The target was Regulator of ribonuclease activity B (RraB), or possibly one domain of it, a bacterial protein that modulates RNase E. The binder was a nanobody, numbered here sequentially along its chain and not by an antibody scheme.

Target sequence: MKDQIRLAQQDTSTIIEELLEDGSDPHALYIIEHHISSQHFDKLEKVAVEAYKLGYEATDPDEDIDDAGNVIIAFDIVTESLLNAELINAQIAEIIALTTQFGVTYDGWGTYFEDGNDNDFDEAELMETLH

Starting nanobody: QVQLQESGGGLVQAGGSLRLSCAASGTILRRNSKGWYRQAPGKEREFVAAIFRTGFTVYADSVKGRFTISRDNAKNTVYLQMNSLKPEDTAVYYCAVKQNGRSLLSTALYWGQGTQVTVSS

Predicted structure:
Amino acid sequence: MKDQIRLAQQDTSTIIEELLEDGSDPHALYIIEHHISSQHFDKLEKVAVEAYKLGYEATDPDEDIDDAGNVIIAFDIVTESLLNAELINAQIAEIIALTTQFGVTYDGWGTYFEDGNDNDFDEAELMETLH
Amino acid sequence: QVQLQESGGGLVQAGGSLRLSCAASGTILRRNSKGWYRQAPGKEREFVAAIFRTGFTVYADSVKGRFTISRDNAKNTVYLQMNSLKPEDTAVYYCAVKQNGRSLLSTALYWGQGTQVTVSS
């Protein structure tokens, strides 16, 4: 678990620097998506329950294809956050603790590009950043 | 200000059914996720069910298959259909509405006053 968390956190500052250089507003709130997956929906549901208690939202589950070509179920655990490495790394550590506890896969995090005029958060419009 | 009004509680025999309602008023956004918690005497408040903003529903293991959460966004109302009730379900049931949080370290929750559910054996 500690090695998985360290590896998941290692690129956060670089990703944030790149987003800011590309024009993201450092004072805005962004939708942060943490991607999780499993072949077992019941395990994913347990993670979603604990994430709800911690203040997260979740997207509808959907079918996806893993690196081996197997059908898996996936969804995102979602929050609003500043593009701030300490905050995002705290989210990563907390979510990996849940995914490890229930035996599901953490697939990384991403955010969508915000142009400044969207009053609604639409989870279908999210831009995914994988690393 | 935000107000939550639970209703539908009462006394029922084991195996019976109840439907709880929670009407939200004030500035609660209709799309925000809503949930149900309960608290039995001498116990901590525990999670029962939630419906996420997208419509995705999740349940505690102890109620799964017996309880169904649903919502009516036009009425800004969340429901809990409780079937096959057991004496262990006896508790005060609270609805909760979340605003979207800014970080993992803070969560804004709005709570109702609760409605008593009593299941006799």

The site on the target centred on a helix bearing E45, A48, V49, Y52 and K53 and the loop after it, from G55 to P61, with F41, F75 and T79 nearby. Nothing was tested at the bench: all structures and effects on binding came from a model.

The first design swapped N to Y at position 100 and L to W at position 104, both in CDR3, and predicted affinity decreased sharply. N100 had only brushed the target, and L104 had made no lasting contact. The new tyrosine hydrogen-bonded to target E57 and the tryptophan grazed target E80, but the nanobody shifted on the site. The added bulk may have disturbed the fit, and the starting sequence was kept.

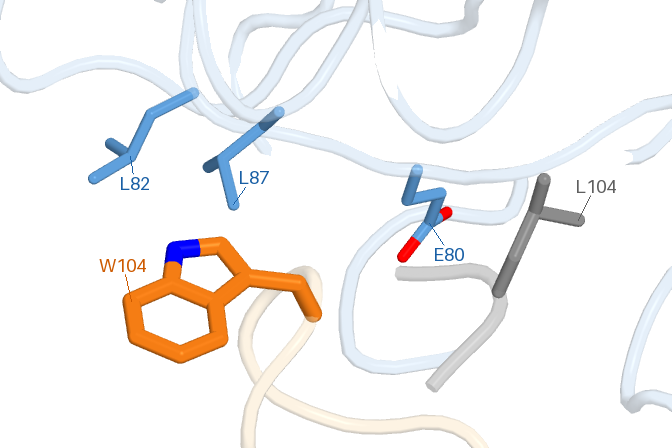
L to W at position 104 near target E80, L82 and L87, with the old binder laid onto the new pose; in close-ups the old side chain is gray, the new one orange and the target blue. Dashes in these pictures mark polar contacts in a single prediction; the description keeps to bonds found in a majority of the models.

With T to S at position 54, in CDR2, predicted binding was stronger. Threonine had hydrogen-bonded to target D60 and to the backbone of target A58. Serine kept the backbone bond, gave up D60 and rested against target T59. Binder F56 also reached T59, and binder S33 gained a backbone hydrogen bond to target E57. Losing a methyl group probably let the nanobody settle closer to the target loop. This became the best design so far.

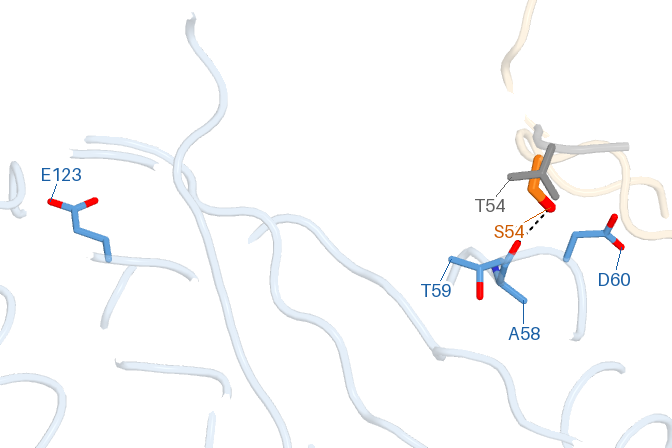
T to S at position 54, with target A58, T59 and D60.

Four swaps came next: K to Y at position 34, R to K at position 53, F to Y at position 56 and S to R at position 103. The design came out far behind in the prediction, and the model could not place it reliably. Binder R53 had lain along target E57, and F56 had filled a mostly nonpolar patch formed by target F41, A48, A58, T59, P61 and F75. K34 and S103 had made little or no contact. A hydroxyl might have suited that patch poorly, but no one swap could be blamed.

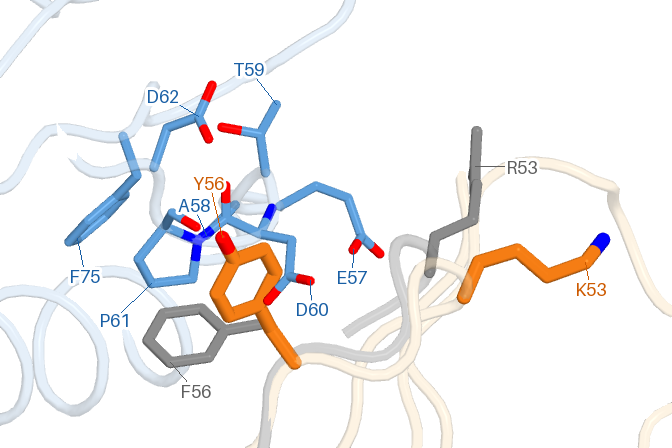
F to Y at position 56 and R to K at position 53 beside target E57 to D62 and F75, with the variant laid onto the earlier pose.

Predicted affinity was much lower after F to W at position 52, in CDR2. The binder's phenylalanine had nestled among target A48, Y52, E57 and A58, where the helix meets the loop. With tryptophan, no dependable binding arrangement emerged. The swap preserved aromatic character, so the larger ring probably did not fit the space.

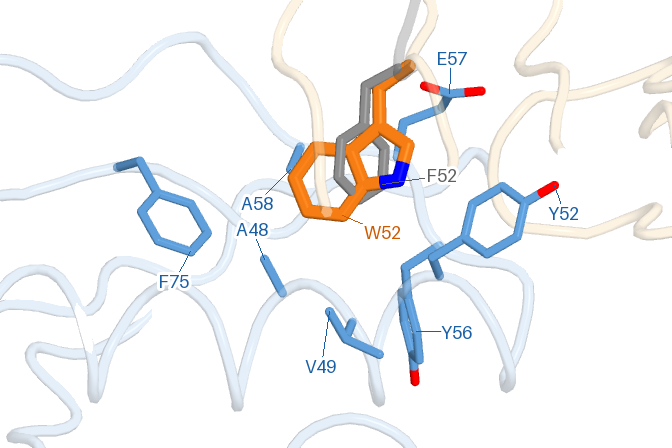
F to W at position 52 among target A48, Y52, E57 and A58, with the variant laid onto the earlier pose.

Another design combined F to D at position 52, S to R at position 54, S to K at position 103 and L to I at position 104. It was far inferior by the score, and its placement was uncertain. Aspartate replaced a well-seated ring with a negative charge near target E57, while arginine put a long side chain where a small serine had met the target loop. Either could have been costly. In CDR3, S103 had made no stable contact and L104 had leaned on target L29.

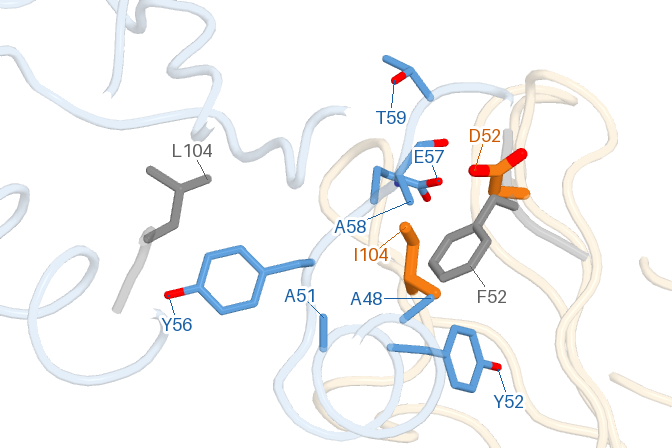
F to D at position 52 and L to I at position 104, with target A48, Y52, E57 and A58 and the variant laid onto the earlier pose.

When S to T at position 54 was paired with L to V at position 104, predicted binding weakened. The restored threonine recovered its hydrogen bond to target D60 and kept the contacts with A58 and T59. Valine touched target S81, where leucine had touched L29. The result agreed with the earlier preference for serine despite threonine's extra bond, although the valine may have contributed.

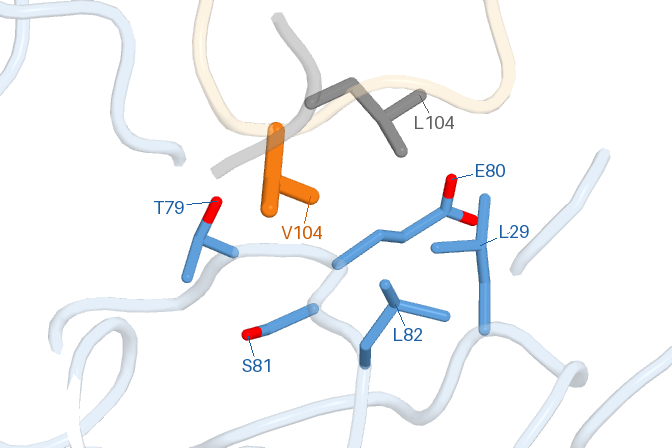
L to V at position 104, with target L29, E80 and S81.

Swapping F to L at position 52 together with F to H at position 56 brought a large decrease in predicted affinity. Both CDR2 phenyl rings went at once, and the model found no convincing complex. Leucine lacks a flat face to lay against target Y52, and histidine is smaller and more polar than the ring that had covered target F41, P61 and F75. Their separate costs were unknown.

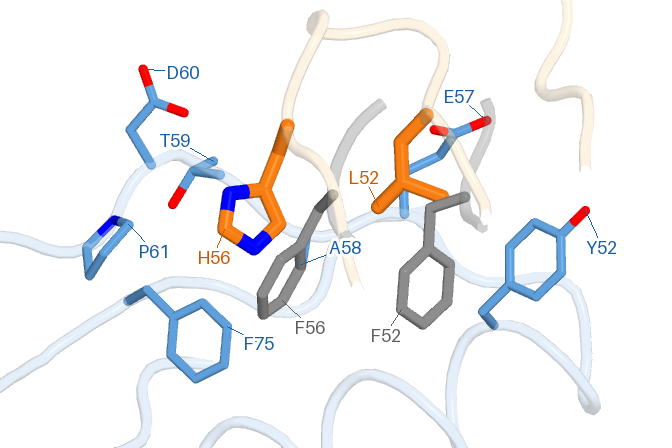
F to L at position 52 and F to H at position 56, with target Y52, E57 to P61 and F75.

The design with F to R at position 52 and R to S at position 102 also fell far behind in the prediction, without a trustworthy pose. Binder R102 had held no regular contact in the best design so far, so suspicion fell mainly on the loss of F52. Although the target's loop is acidic, a flexible, charged arginine was probably a poor substitute for a ring against target A48, Y52 and A58.

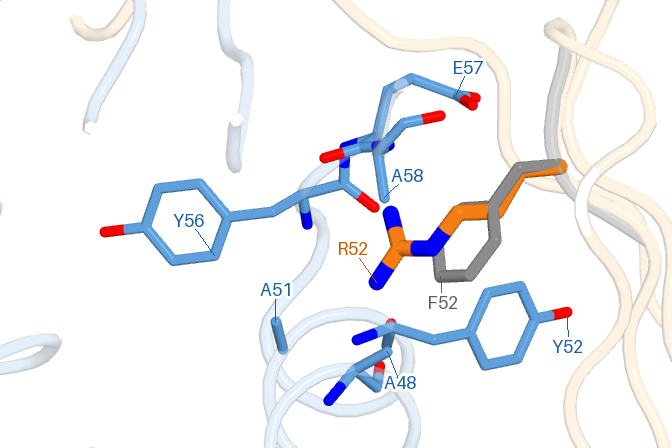
F to R at position 52 near target A48, Y52, E57 and A58, with the variant laid onto the earlier pose.

Two CDR3 swaps, K to P at position 98 and N to Q at position 100, increased predicted affinity. Proline lost the lysine's hydrogen bond to the backbone of target Y52 but stayed against Y52 and G55. Glutamine came within light reach of target L54, G55 and T79, where asparagine had made no lasting contact. Elsewhere, binder A96 gained a backbone hydrogen bond to target Y52, and binder D61 formed a salt bridge with target K46. Proline may have stiffened CDR3 in a useful shape. Both swaps were carried forward.

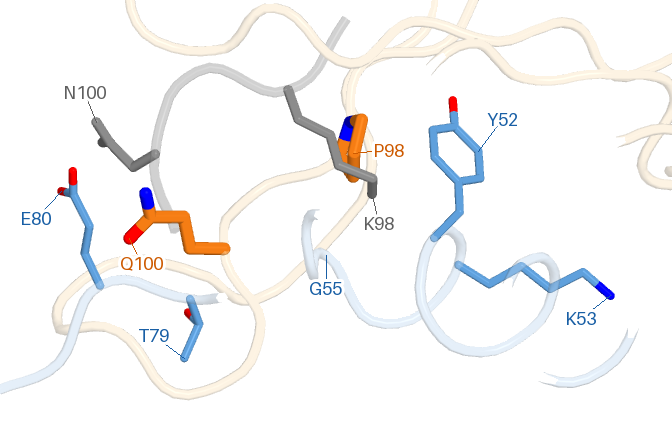
K to P at position 98 and N to Q at position 100, with target Y52, G55 and T79.

A to L at position 96, at the base of CDR3, made predicted binding much weaker. Leucine retained the backbone hydrogen bond to target Y52 and added side-chain contact with it, but Y37 in the binder's framework lost its own contact with that tyrosine. The larger side chain seemed to crowd an arrangement that alanine had left room for.

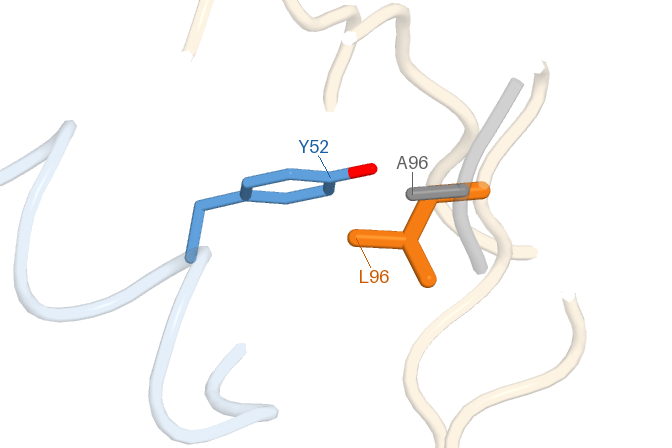
A to L at position 96, beside target Y52.

After P to N at position 98, the design was inferior by the score. Asparagine hydrogen-bonded to the backbone of target Y52, as lysine once had, but no longer lay against G55. Binder T107 picked up that glycine, and binder F56 gained a backbone bond to target D60. These gains did not compensate, which suggested that proline's shape or rigidity counted for more than a polar contact.

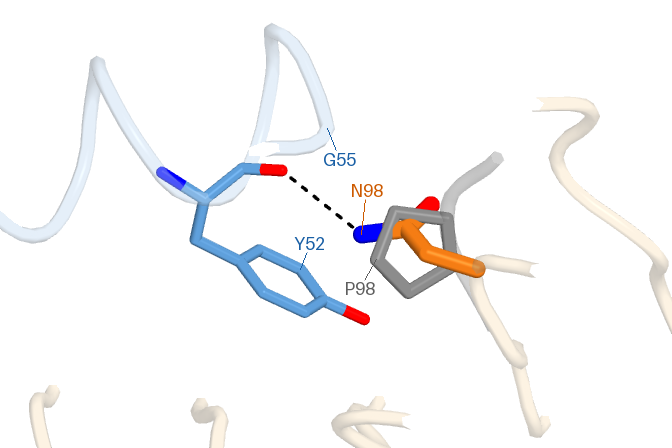
P to N at position 98, with target Y52 and G55.

Predicted affinity was also lower with P to R at position 98 and G to Y at position 101. Arginine bonded to the backbone of target Y52 and touched G55, while the new tyrosine found no regular partner. The nanobody moved, gaining a salt bridge from its R102 to target E80 and a contact from its L105 to target L29, but losing the bond from its A96 to target Y52. Replacing both a proline and a glycine may have reshaped CDR3.

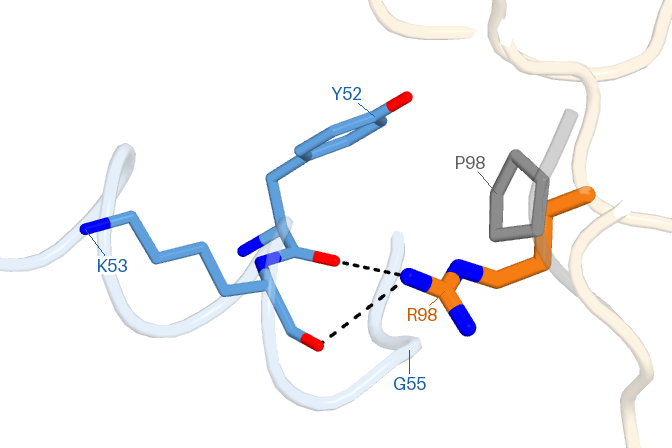
P to R at position 98 near target Y52, K53 and G55, with the old binder laid onto the new pose.

The next design carried K to V at position 34, F to W at position 56, T to L at position 107 and L to M at position 109, and it came out ahead in the prediction. Tryptophan covered target F41, A48, A58, P61 and F75 as phenylalanine had, trading T59 for E45, while binder V58 and Y59 let go of E45. L107 made a new hydrophobic contact with target L54. V34 and M109 only skimmed target Y52 and K53, respectively. The broader ring and the leucine were plausible sources of the gain, but neither was tested alone. All four swaps entered the best design so far.

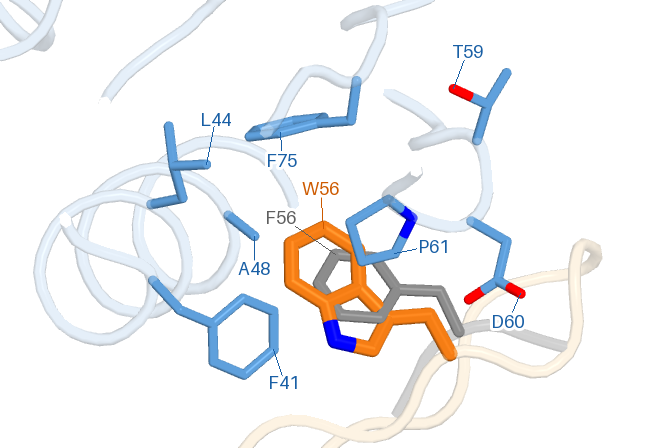
F to W at position 56, with target F41, A48, P61 and F75.

With S to A at position 33, W to R at position 56, Q to G at position 100 and L to V at position 107, predicted affinity dropped steeply. The model could not settle on a pose. In the best design so far, binder S33 had hydrogen-bonded to target E57, and Q100 had bonded to target T79 and the backbone of L54 while lying against G55 and Y56. The swaps removed those polar side chains, put a charge on the nonpolar patch and shortened the residue facing target L54, leaving several possible causes.

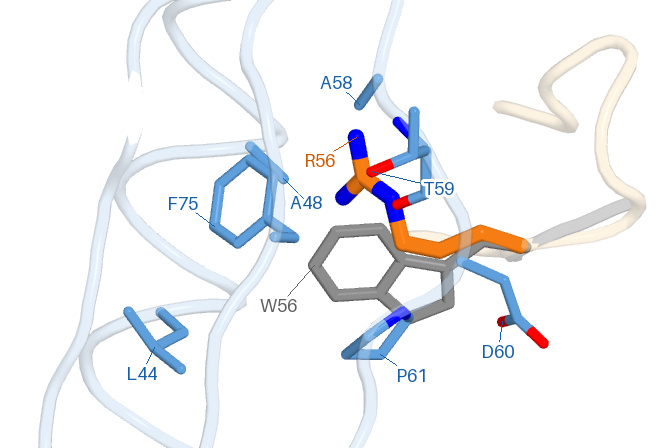
W to R at position 56 near target A48, P61 and F75, with the variant laid onto the earlier pose.

V to I at position 34 with F to N at position 52 gave weaker predicted binding. Isoleucine made no sustained contact. Asparagine hydrogen-bonded to target D60 and the backbone of A58, in place of the ring's contacts between helix and loop. The nanobody shifted and gained other hydrogen bonds, but binder G35 lost its backbone bond to target Y52, Y37 stopped resting against that residue, and R53 lost its backbone bond to target E57. The new polar contacts apparently did not make up for the original fit.

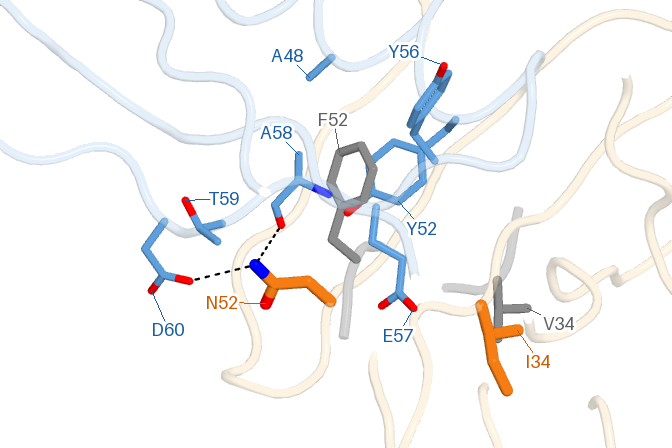
F to N at position 52 and V to I at position 34, with target Y52, E57, A58 and D60.

A design with G to L at position 35, F to W at position 52, Y to D at position 59 and Q to L at position 100 was greatly inferior by the score. It could not be positioned with any certainty. Tryptophan at 52 had already been very costly alone. Leucine at 35 added bulk where the binder's backbone had bonded to target Y52, and leucine at 100 could not form glutamine's hydrogen bonds. Binder Y59 had only grazed target V49.

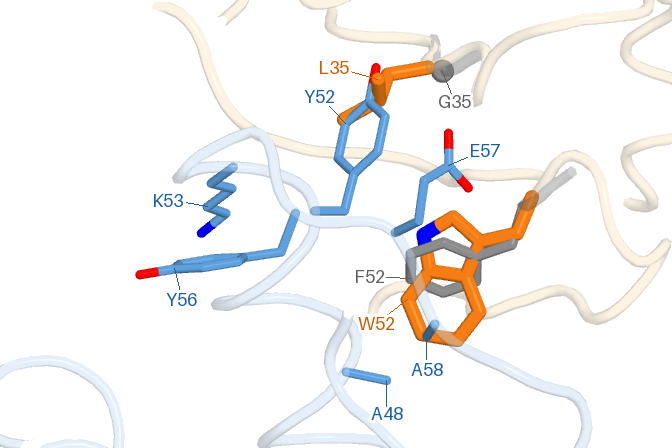
F to W at position 52 and G to L at position 35 around target Y52, with the variant laid onto the earlier pose.

Q to M at position 100 left predicted affinity essentially unchanged. Methionine lost the hydrogen bonds to target T79 and the backbone of L54, and kept only faint contact with G55 and T79. Those bonds evidently added little on balance, perhaps because water could satisfy the same groups. The best design so far kept its glutamine.

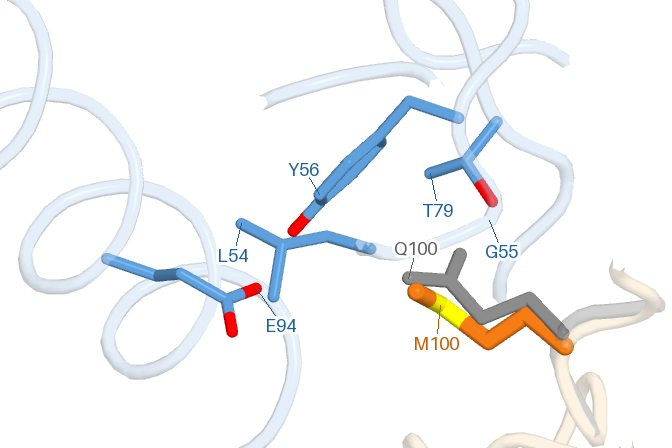
Q to M at position 100, with target L54, G55, Y56 and T79.

On its own, W to R at position 56 lowered predicted affinity greatly. Arginine made only glancing contact with the patch that tryptophan had covered, even though the acidic target E45 and D60 bordered it. The pose shifted, and the binder lost the S33 hydrogen bond to target E57, the F52 contact with target A48 and the S54 contact with target T59. The ring at 56 therefore seemed to hold its neighbours in place as well.

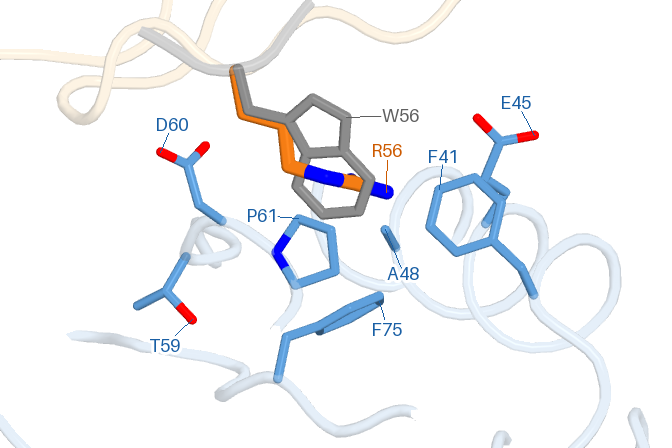
W to R at position 56 near target F41, E45, D60, P61 and F75, with the old binder laid onto the new pose.

The best design overall carried V34, S54, W56, P98, Q100, L107 and M109. Its predicted binding was far stronger than that of the starting nanobody, and its interface was modelled with confidence.

Final nanobody: QVQLQESGGGLVQAGGSLRLSCAASGTILRRNSVGWYRQAPGKEREFVAAIFRSGWTVYADSVKGRFTISRDNAKNTVYLQMNSLKPEDTAVYYCAVPQQGRSLLSLAMYWGQGTQVTVSS

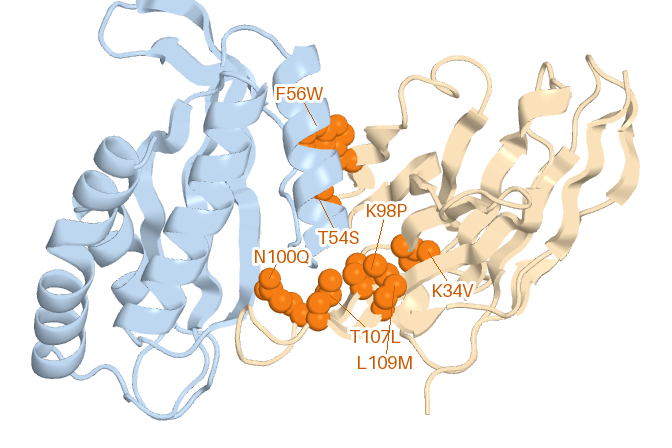
The whole final complex, with the target pale blue, the binder pale orange and the side chains that differ from the start as orange spheres.

The predictions favored a binder that enclosed target Y52, using S33, Y37, F47, A50, F52 and P98, with backbone hydrogen bonds from G35 and A96. Two CDR2 rings appeared to carry much of the interface: phenylalanine specifically at 52, and a large aromatic at 56, tryptophan in the best design, over target F41, A48, P61 and F75. Serine was preferred at 54 against the target loop, where binder S33 and R53 also held target E57. In CDR3, the predictions favored a small residue at 96 and proline at 98, accepted glutamine or methionine at 100, and were compatible with leucine at 107 against target L54. They argued against extra bulk at 52 or 96, a charge in place of either ring, and giving up close nonpolar fit for additional hydrogen bonds.